The target is the ribonuclease P protein component from Halorhodospira halochloris, possibly one domain of it: MIARTPGKQGFPREARLLRRASYDQLLRNPEYVARVGGLRALVRENHRGHPRLGIMAPKRHLRRAVDRSRVKRLLRESFRTSVPADLGVDVVVGVTRDINSQSNKAVFRQLRQIWQRIQDRSCRSS

The binder is a nanobody, and both chains are numbered sequentially as shown. The starting design: QVQLQESGGGLVQAGGSLRLSCTASGRTFDLLAMGWFRQAPGKDREFVAAIDFFLGSTDNAGSVKGRFTISRDNAKNTVYLQMNSLKPEDTAVYYCAAARGIFLRRVSEADYWGQGTQVTVSS

Modelled complex:
């Protein structure tokens, strides 16, 4: 039952899109864009053998700090639990409109659609 | 494979206003930014303003900040440049530009260009 060991599906530092240069490269040259509801993802293959996530939740779309924190938490949780740990992509997810009226369940469903489209794109890249 | 068509240029008195439009056609799915550059006689093409199609963020050159406003129609293929408080030094050919990334501030970042529209501001 090694696949259920805590930590393998956590959100470690190496899964975070932290370095400015990697972030800028993705924003300048995305290879794929996924769009579901008020969420958009910019995606680029990395060669690191694991996924990395960045989040952009601007105040103009999510007015209160608690709203931004909720959405960021849902994003990180969905990424941690649903994206294969060996998928070599960098992803930035942006919030493009107010999604506060959506339940956590609805947001998770939209995120699963995004992750599925990213996975499907990686399988067809050859 | 993307065509950009500008409109709205012309002659205006100093202190006046103009509104430029740019419509993208063709394979526009991959566009993530559009904006405006300008070129005065004898000068290099310079950045004026841009808007991204990812989060809707805008960027303006310092020389036009507070006077020019870039905006986008809900139809994603058209952007506008509202130019207020025009000065003679704003006289230039204004070029629409588009990019496949979200940054559009340097000439090298533009993937597509329009043919330009003349703006002339008389004193």
């Amino acid at each position: 039952m090694i696949a259920r060991t805590p930590g393998k599906q956590g959100f470690p530092r190496e899964a975070r899109l932290l370095r400015r240069a990697s972030y800028d490269q993705l924003l300048r040259n995305p290879e794929y864009v996924a769009r579901v509801g008020g969420l958009r993802a910019l995606v680029r293959e990395n060669h690191r053998g694991h996924p990395r996530l960045g989040i952009m939740a601007p105040k103009r779309h999510l007015r209160r700090a608690v709203d931004r924190s909720r959405v960021k938490r849902l994003l990180r949780e969905s990424f941690r639990t649903s994206v294969p740990a060996d998928l070599g992509v960098d992803v930035v997810v942006g919030v493009t409109r107010d999604i506060n009226s959506q339940s956590n369940k609805a947001v998770f469903r939209q995120l699963r659609q995004i992750w599925q489209r990213i996975q499907d794109r990686s399988c067809r890249s050859s | 494979q993307v065509q950009l068509q500008e409109s709205g240029g012309g002659l205006v008195q100093a202190g006046g206003s103009l509104r430029l439009s740019c419509t993208a056609s063709g394979r526009t799915f991959d566009l993530l930014a559009m904006g405006w550059f300008r070129q005065a006689p004898g000068k290099d093409r310079e950045f004026v303003a841009a808007i991204d199609f990812f989060l809707g963020s805008t960027d303006n050159a310092g020389s036009v900040k507070g006077r020019f406003t870039i905006s986008r129609d809900n139809a994603k293929n058209t952007v506008y440049l509202q130019m207020n408080s025009l000065k003679p030094e704003d006289t230039a050919v204004y070029y629409c530009a588009a990019a496949r990334g979200i940054f559009l501030r340097r000439v090298s970042e533009a993937d597509y260009w329009g043919q330009g529209t003349q703006v002339t501001v008389s004193s």

Structures and outcomes alike were computed by a prediction model, and nothing here has been confirmed by experiment.

The first candidate carried S57G, in the second binding loop (CDR2). It performed about the same in silico, so the working design stayed as it was. Ser57 had hydrogen-bonded to the target's Arg60. Glycine has no side chain to do that and was left only grazing the arginine. The level result suggests that this hydrogen bond contributed little to the predicted binding.

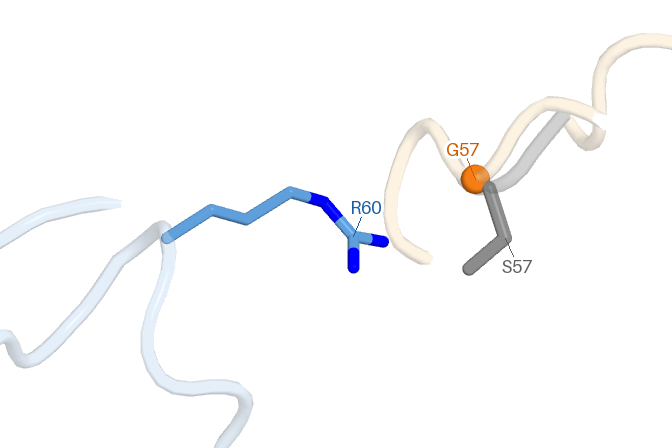
S57G in close-up, with the old side chain in gray, the new one in orange and the target's Arg60 in blue. Dashes in these pictures mark polar contacts in a single prediction; only those that persist from model to model count as bonds in the text.

Next came F54K + S57I in CDR2, together with R100N in CDR3. This candidate underperformed in silico by a wide margin and was dropped. In the working design, Phe54 lay against the target's Arg40, Leu42, Met56, Val92 and Gly94, while Arg100 only brushed Pro30. The model could not place the variant reliably, so its new contacts are unknown. A charged lysine in a largely greasy site is a plausible culprit, but three swaps came together and none can be singled out.

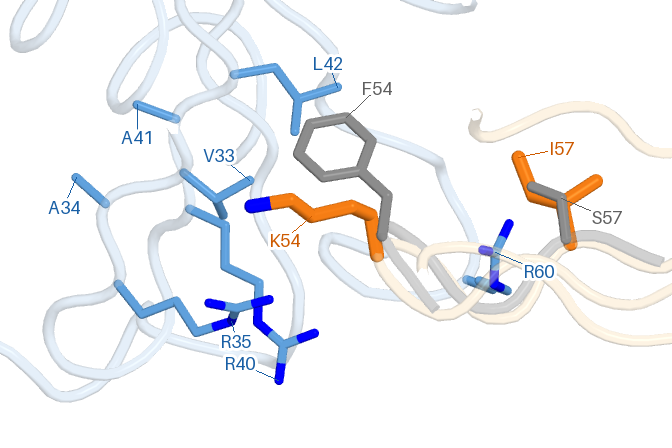
F54K and S57I laid onto the earlier design's pose, near target residues including Val33, Arg40, Leu42 and Arg60.

The third candidate combined F29E in CDR1 with F54Y + L55D in CDR2. The modelled interaction became far weaker, and the working design was kept. Phe29 had made only slight contact with the target's Arg35. Leu55 did more: its side chain rested on Met56, Pro58 and Gly94, and its backbone hydrogen-bonded to Arg60 and His61. Again the variant's pose was too uncertain to read. Asp55 would put a charge where a greasy side chain had been, which may have hurt, though the trio leaves the blame shared.

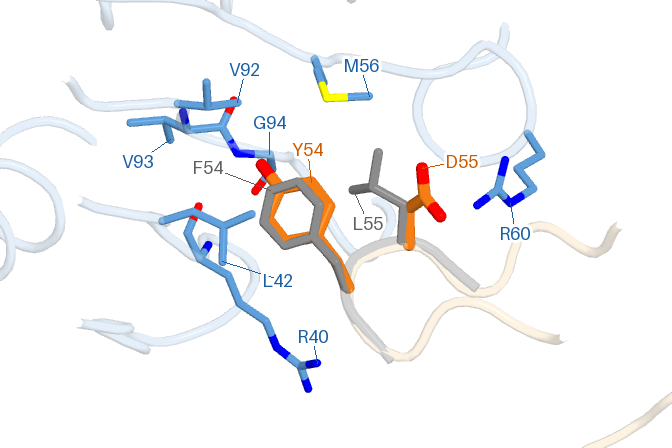
F54Y and L55D laid onto the earlier design's pose, with the target's Arg40, Met56, Arg60 and Val92 among the residues drawn.

F54Y was then tried alone. It fared far worse than the working design, which remained in place. Tyrosine keeps the aromatic ring of phenylalanine and adds one hydroxyl group. The surroundings of Phe54 on the target were mostly nonpolar, so that extra polar group may have been poorly accommodated. With no dependable pose for the variant, this remains an inference.

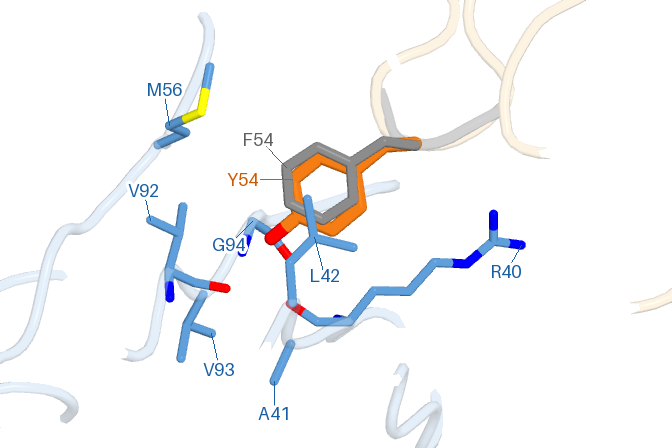
F54Y laid onto the earlier design's pose, beside the target's Arg40, Leu42, Met56, Val92 and Gly94.

L55D also got a test of its own. The predicted binding again dropped sharply, and the swap was not carried forward. The leucine's greasy side chain had suited Met56 and Pro58; aspartate is shorter and charged, so it would be expected to lose that match. The model gave no reliable view of what replaced it.

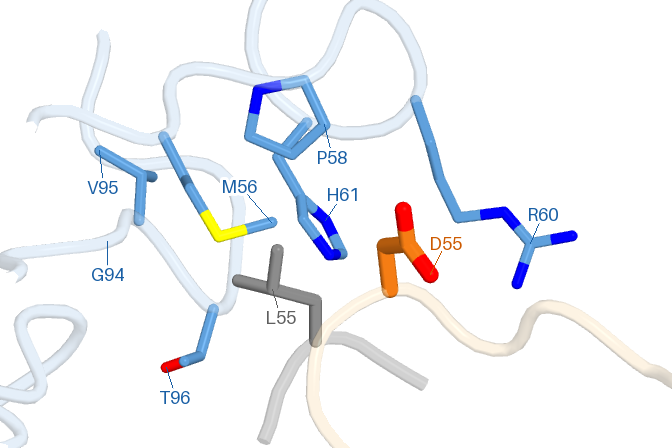
L55D in close-up, with the target's Met56, Pro58, Arg60 and His61 among the residues drawn.

F54L replaced the same phenylalanine with a smaller, nonaromatic side chain. It underperformed badly in silico, leaving the working design unchanged. Leucine is still greasy, so greasiness alone did not seem to be enough at this position. The likeliest reading is that the size or flat ring of phenylalanine mattered against Leu42, Met56 and Val92, although the variant's own pose was unclear.

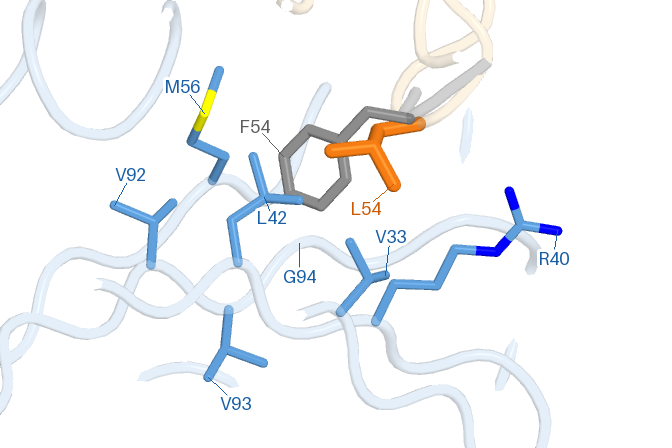
F54L laid onto the earlier design's pose, with the target's Arg40, Leu42, Met56 and Val92 among the residues drawn.

The next candidate joined F53W + S57G in CDR2 with I102V in CDR3. The modelled interaction got weaker, so none of the three was kept. Trp53 retained the backbone hydrogen bond to the target's Arg40 and gained contact with Pro30, Val33 and Leu42. Elsewhere, the binder's Leu32 lost its contact with Pro30, and residue 102 lost its backbone hydrogen bond with Leu27 while still touching that residue. S57G had been neutral alone, which points towards the other two swaps or the combination, without separating them.

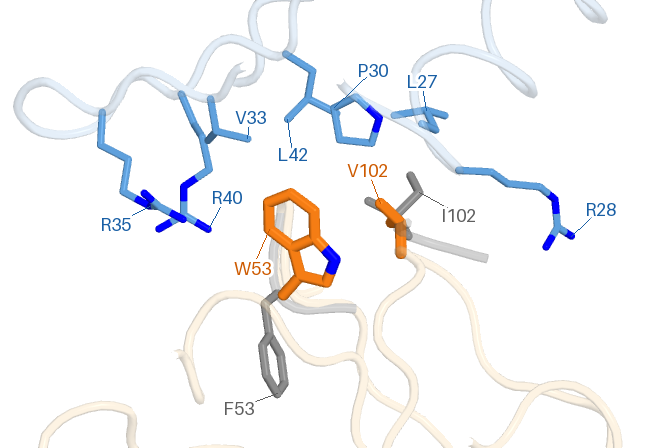
F53W and I102V in close-up, with the target's Leu27, Pro30, Val33, Arg40 and Leu42 among the residues drawn.

F29D + L55D + S57R followed, spanning CDR1 and CDR2. This candidate was far weaker in silico, and the working design stood. No trustworthy pose emerged. L55D had already caused a large drop alone, so it could account for much of this one. What F29D or S57R contributed cannot be told.

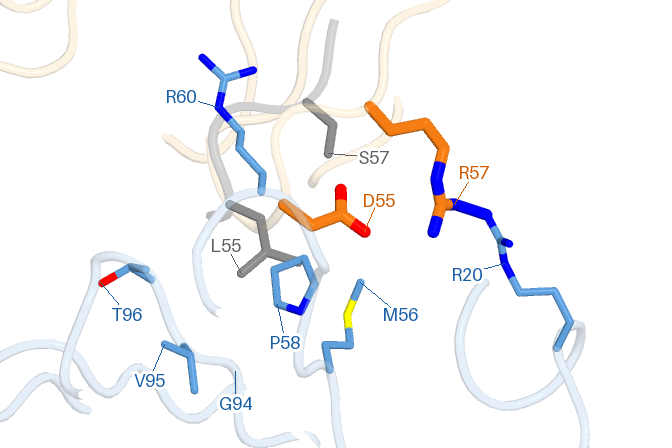
L55D and S57R in close-up, with the target's Met56, Pro58, Arg60 and Thr96 among the residues drawn.

Then came F29Y in CDR1, L55I in CDR2 and I102V in CDR3. Together they outperformed the working design in silico and became the new one. Ile55 preserved every contact of Leu55, including the backbone hydrogen bonds to the target's Arg60 and His61. Val102 likewise kept both its contact and its backbone hydrogen bond with Leu27. Tyr29 still made only slight contact, now with Val33 and Arg35. Phe54 additionally reached Leu27, and the binder's Phe103 reached Asp24. These small gains may have helped, but the credit belongs to the trio.

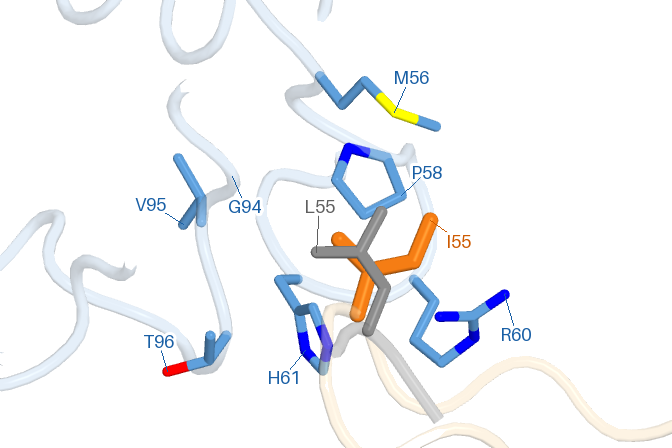
L55I in close-up, with the target's Met56, Pro58, Arg60 and His61 among the residues drawn.

G56S, in CDR2, was tested on that new background. The modelled interaction got stronger, and the swap was carried forward. Gly56 had only skimmed the target's Arg60. The serine side chain hydrogen-bonded to Thr96, both to its backbone and to the residue's side chain. The backbones of Phe54 and Leu31 also gained hydrogen bonds, to Thr96 and Arg35 respectively, while Phe53 lost its backbone bond to Arg40. A small polar side chain beside a polar threonine is a reasonable explanation for the improvement.

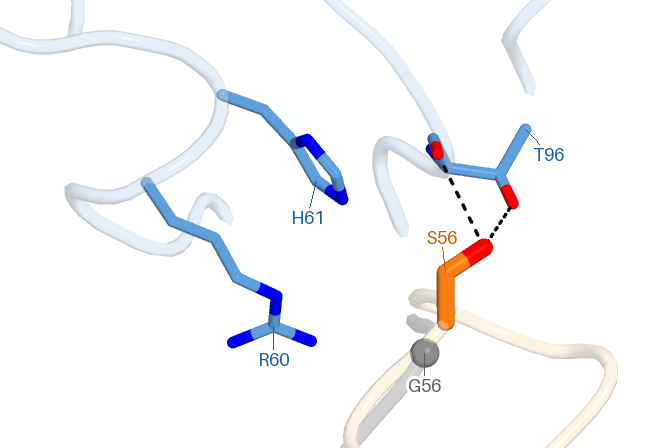
G56S in close-up, with the target's Arg60, His61 and Thr96.

R100Y changed a CDR3 residue at the edge of the interface. It ranked far below the working design and was set aside. Arg100 had made only marginal contact with the target, and Tyr100 did little more, near Arg28 and Pro30. The visible losses were elsewhere: the backbone hydrogen bonds from Leu31 to Arg35 and from Phe54 to Thr96, plus Leu32's contact with Val33. Why this swap should disturb them is not apparent from the contacts.

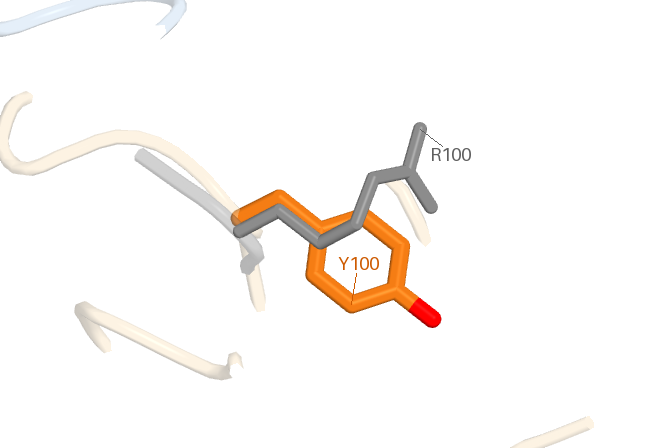
R100Y in close-up, with no target residue near enough to be drawn.

L32W enlarged a greasy CDR1 residue. The predicted binding became far weaker, and leucine was retained. Leu32 had sat against the target's Pro30, Val33 and Leu42. Tryptophan kept the latter two and added Arg35 and Arg40, but lost Pro30. Hydrogen bonds to Thr96's backbone from Phe54 and Ser56 disappeared as well. The larger side chain may have fitted poorly here, despite touching more of the arginines.

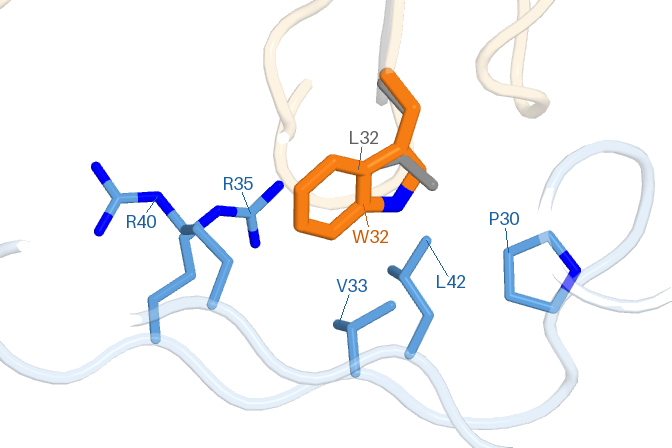
L32W in close-up, with the target's Pro30, Val33, Arg35, Arg40 and Leu42.

F53D placed an acid in CDR2. It outperformed the working design in silico and was carried forward. Phe53 had been making only slight contact with the target's Arg40. Asp53 formed salt bridges with both Arg35 and Arg40, outweighing, it seems, the loss of Phe103's contact with Asp24. Opposite charges offer a straightforward explanation.

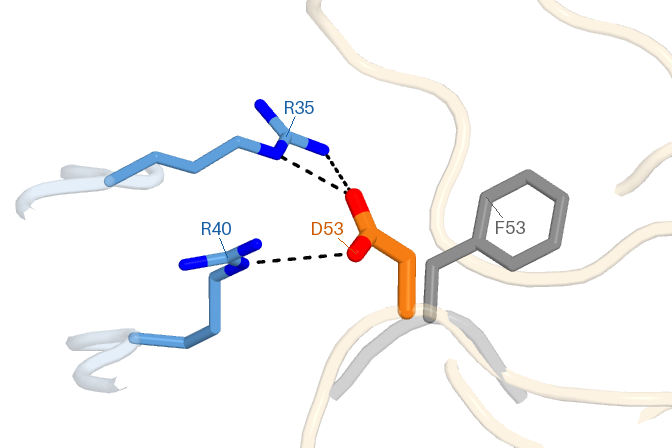
F53D in close-up, with the target's Arg35 and Arg40.

L32F returned to CDR1 with a smaller aromatic than tryptophan. It underperformed in silico, so leucine stayed. Phe32 contacted the target's Val33, Arg35, Arg40 and Leu42 but lost Pro30, just as Trp32 had. Asp53 even gained a backbone hydrogen bond to Arg40. Both results fit the idea that the bulkier aromatics suit this spot less well than leucine.

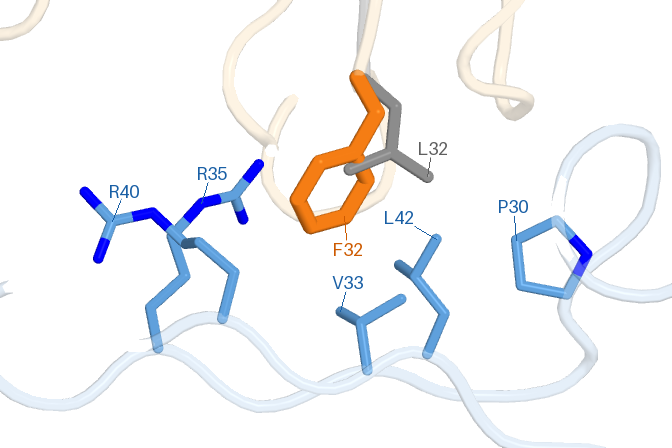
L32F in close-up, with the target's Pro30, Val33, Arg35, Arg40 and Leu42.

Y29W exchanged one CDR1 aromatic for another. The outcome was essentially unchanged, and the working design kept its tyrosine. By this stage Tyr29 touched the target's Val33, hydrogen-bonded to that residue's backbone through its side chain, and used its own backbone to bond to Arg35. Trp29 kept only the last of these. The side-chain contacts therefore seemed to add little to the predicted binding.

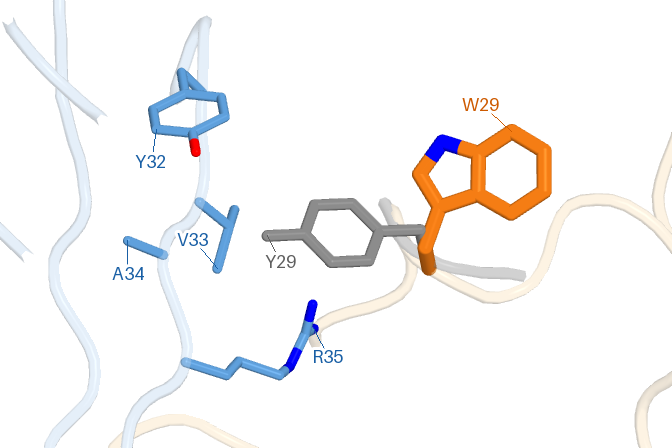
Y29W in close-up, with the target's Tyr32, Val33, Ala34 and Arg35.

The last candidate combined D53Q + F54L + I55V, all in CDR2. It was far weaker in silico and was not adopted. Gln53 lost the salt bridges to the target's Arg35 and Arg40, keeping a backbone hydrogen bond to Arg40. Leu54 no longer reached Leu27, Val92 or Val93, and Val55 lost its backbone bond to His61. Ser56 also lost its hydrogen bonds to Thr96. Losing a charge and a large aromatic together plausibly explains the drop, but the shares cannot be divided.

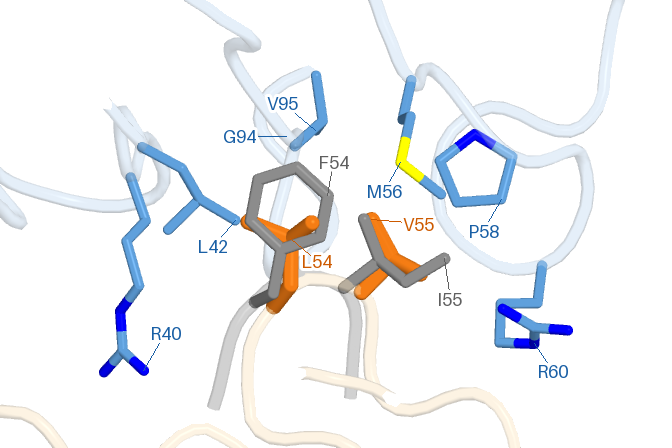
F54L and I55V in close-up, with the target's Arg40, Leu42, Met56, Pro58 and Arg60 among the residues drawn.

The best design overall was therefore the one completed by F53D, carrying F29Y + F53D + L55I + G56S + I102V relative to the start. It was predicted to be far better than the starting design: QVQLQESGGGLVQAGGSLRLSCTASGRTYDLLAMGWFRQAPGKDREFVAAIDDFISSTDNAGSVKGRFTISRDNAKNTVYLQMNSLKPEDTAVYYCAAARGVFLRRVSEADYWGQGTQVTVSS

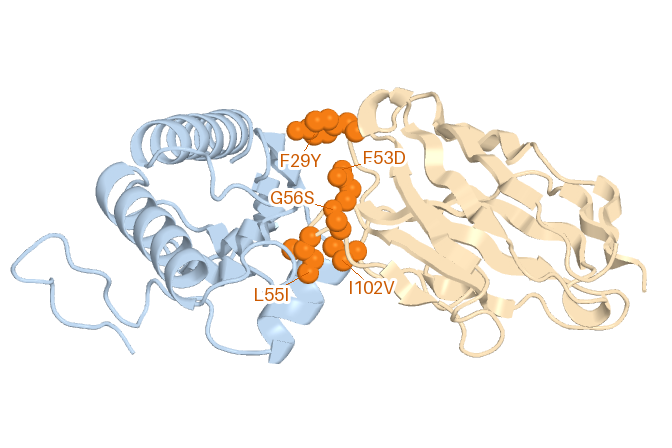
The whole final complex, with the target in pale blue, the binder in pale orange and the side chains that differ from the start as orange spheres.

The predictions favor a binder whose CDR2 carries most of the interface. Position 54 wants phenylalanine, set among the target's Leu42, Met56, Val92 and Gly94; tyrosine and leucine each failed there alone. Position 55 wants a greasy side chain against Met56 and Pro58. Leucine and isoleucine both served, aspartate should be avoided, and valine was seen only in a losing combination. Position 53 favors aspartate, facing Arg35 and Arg40, and position 56 favors serine beside Thr96.

In CDR1, leucine at 32 is preferable to phenylalanine or tryptophan, while position 29 accepts tyrosine or tryptophan equally. In CDR3, Arg100 is best left alone, though the contacts do not show why. Valine at 102 is compatible with a strong design, but its own effect was never isolated. Glu109, which pairs with the target's Arg28, was never varied; keeping it is sensible chemistry rather than a tested lesson. At position 57, losing the hydrogen bond to Arg60 cost nothing noticeable, so effort is better spent elsewhere.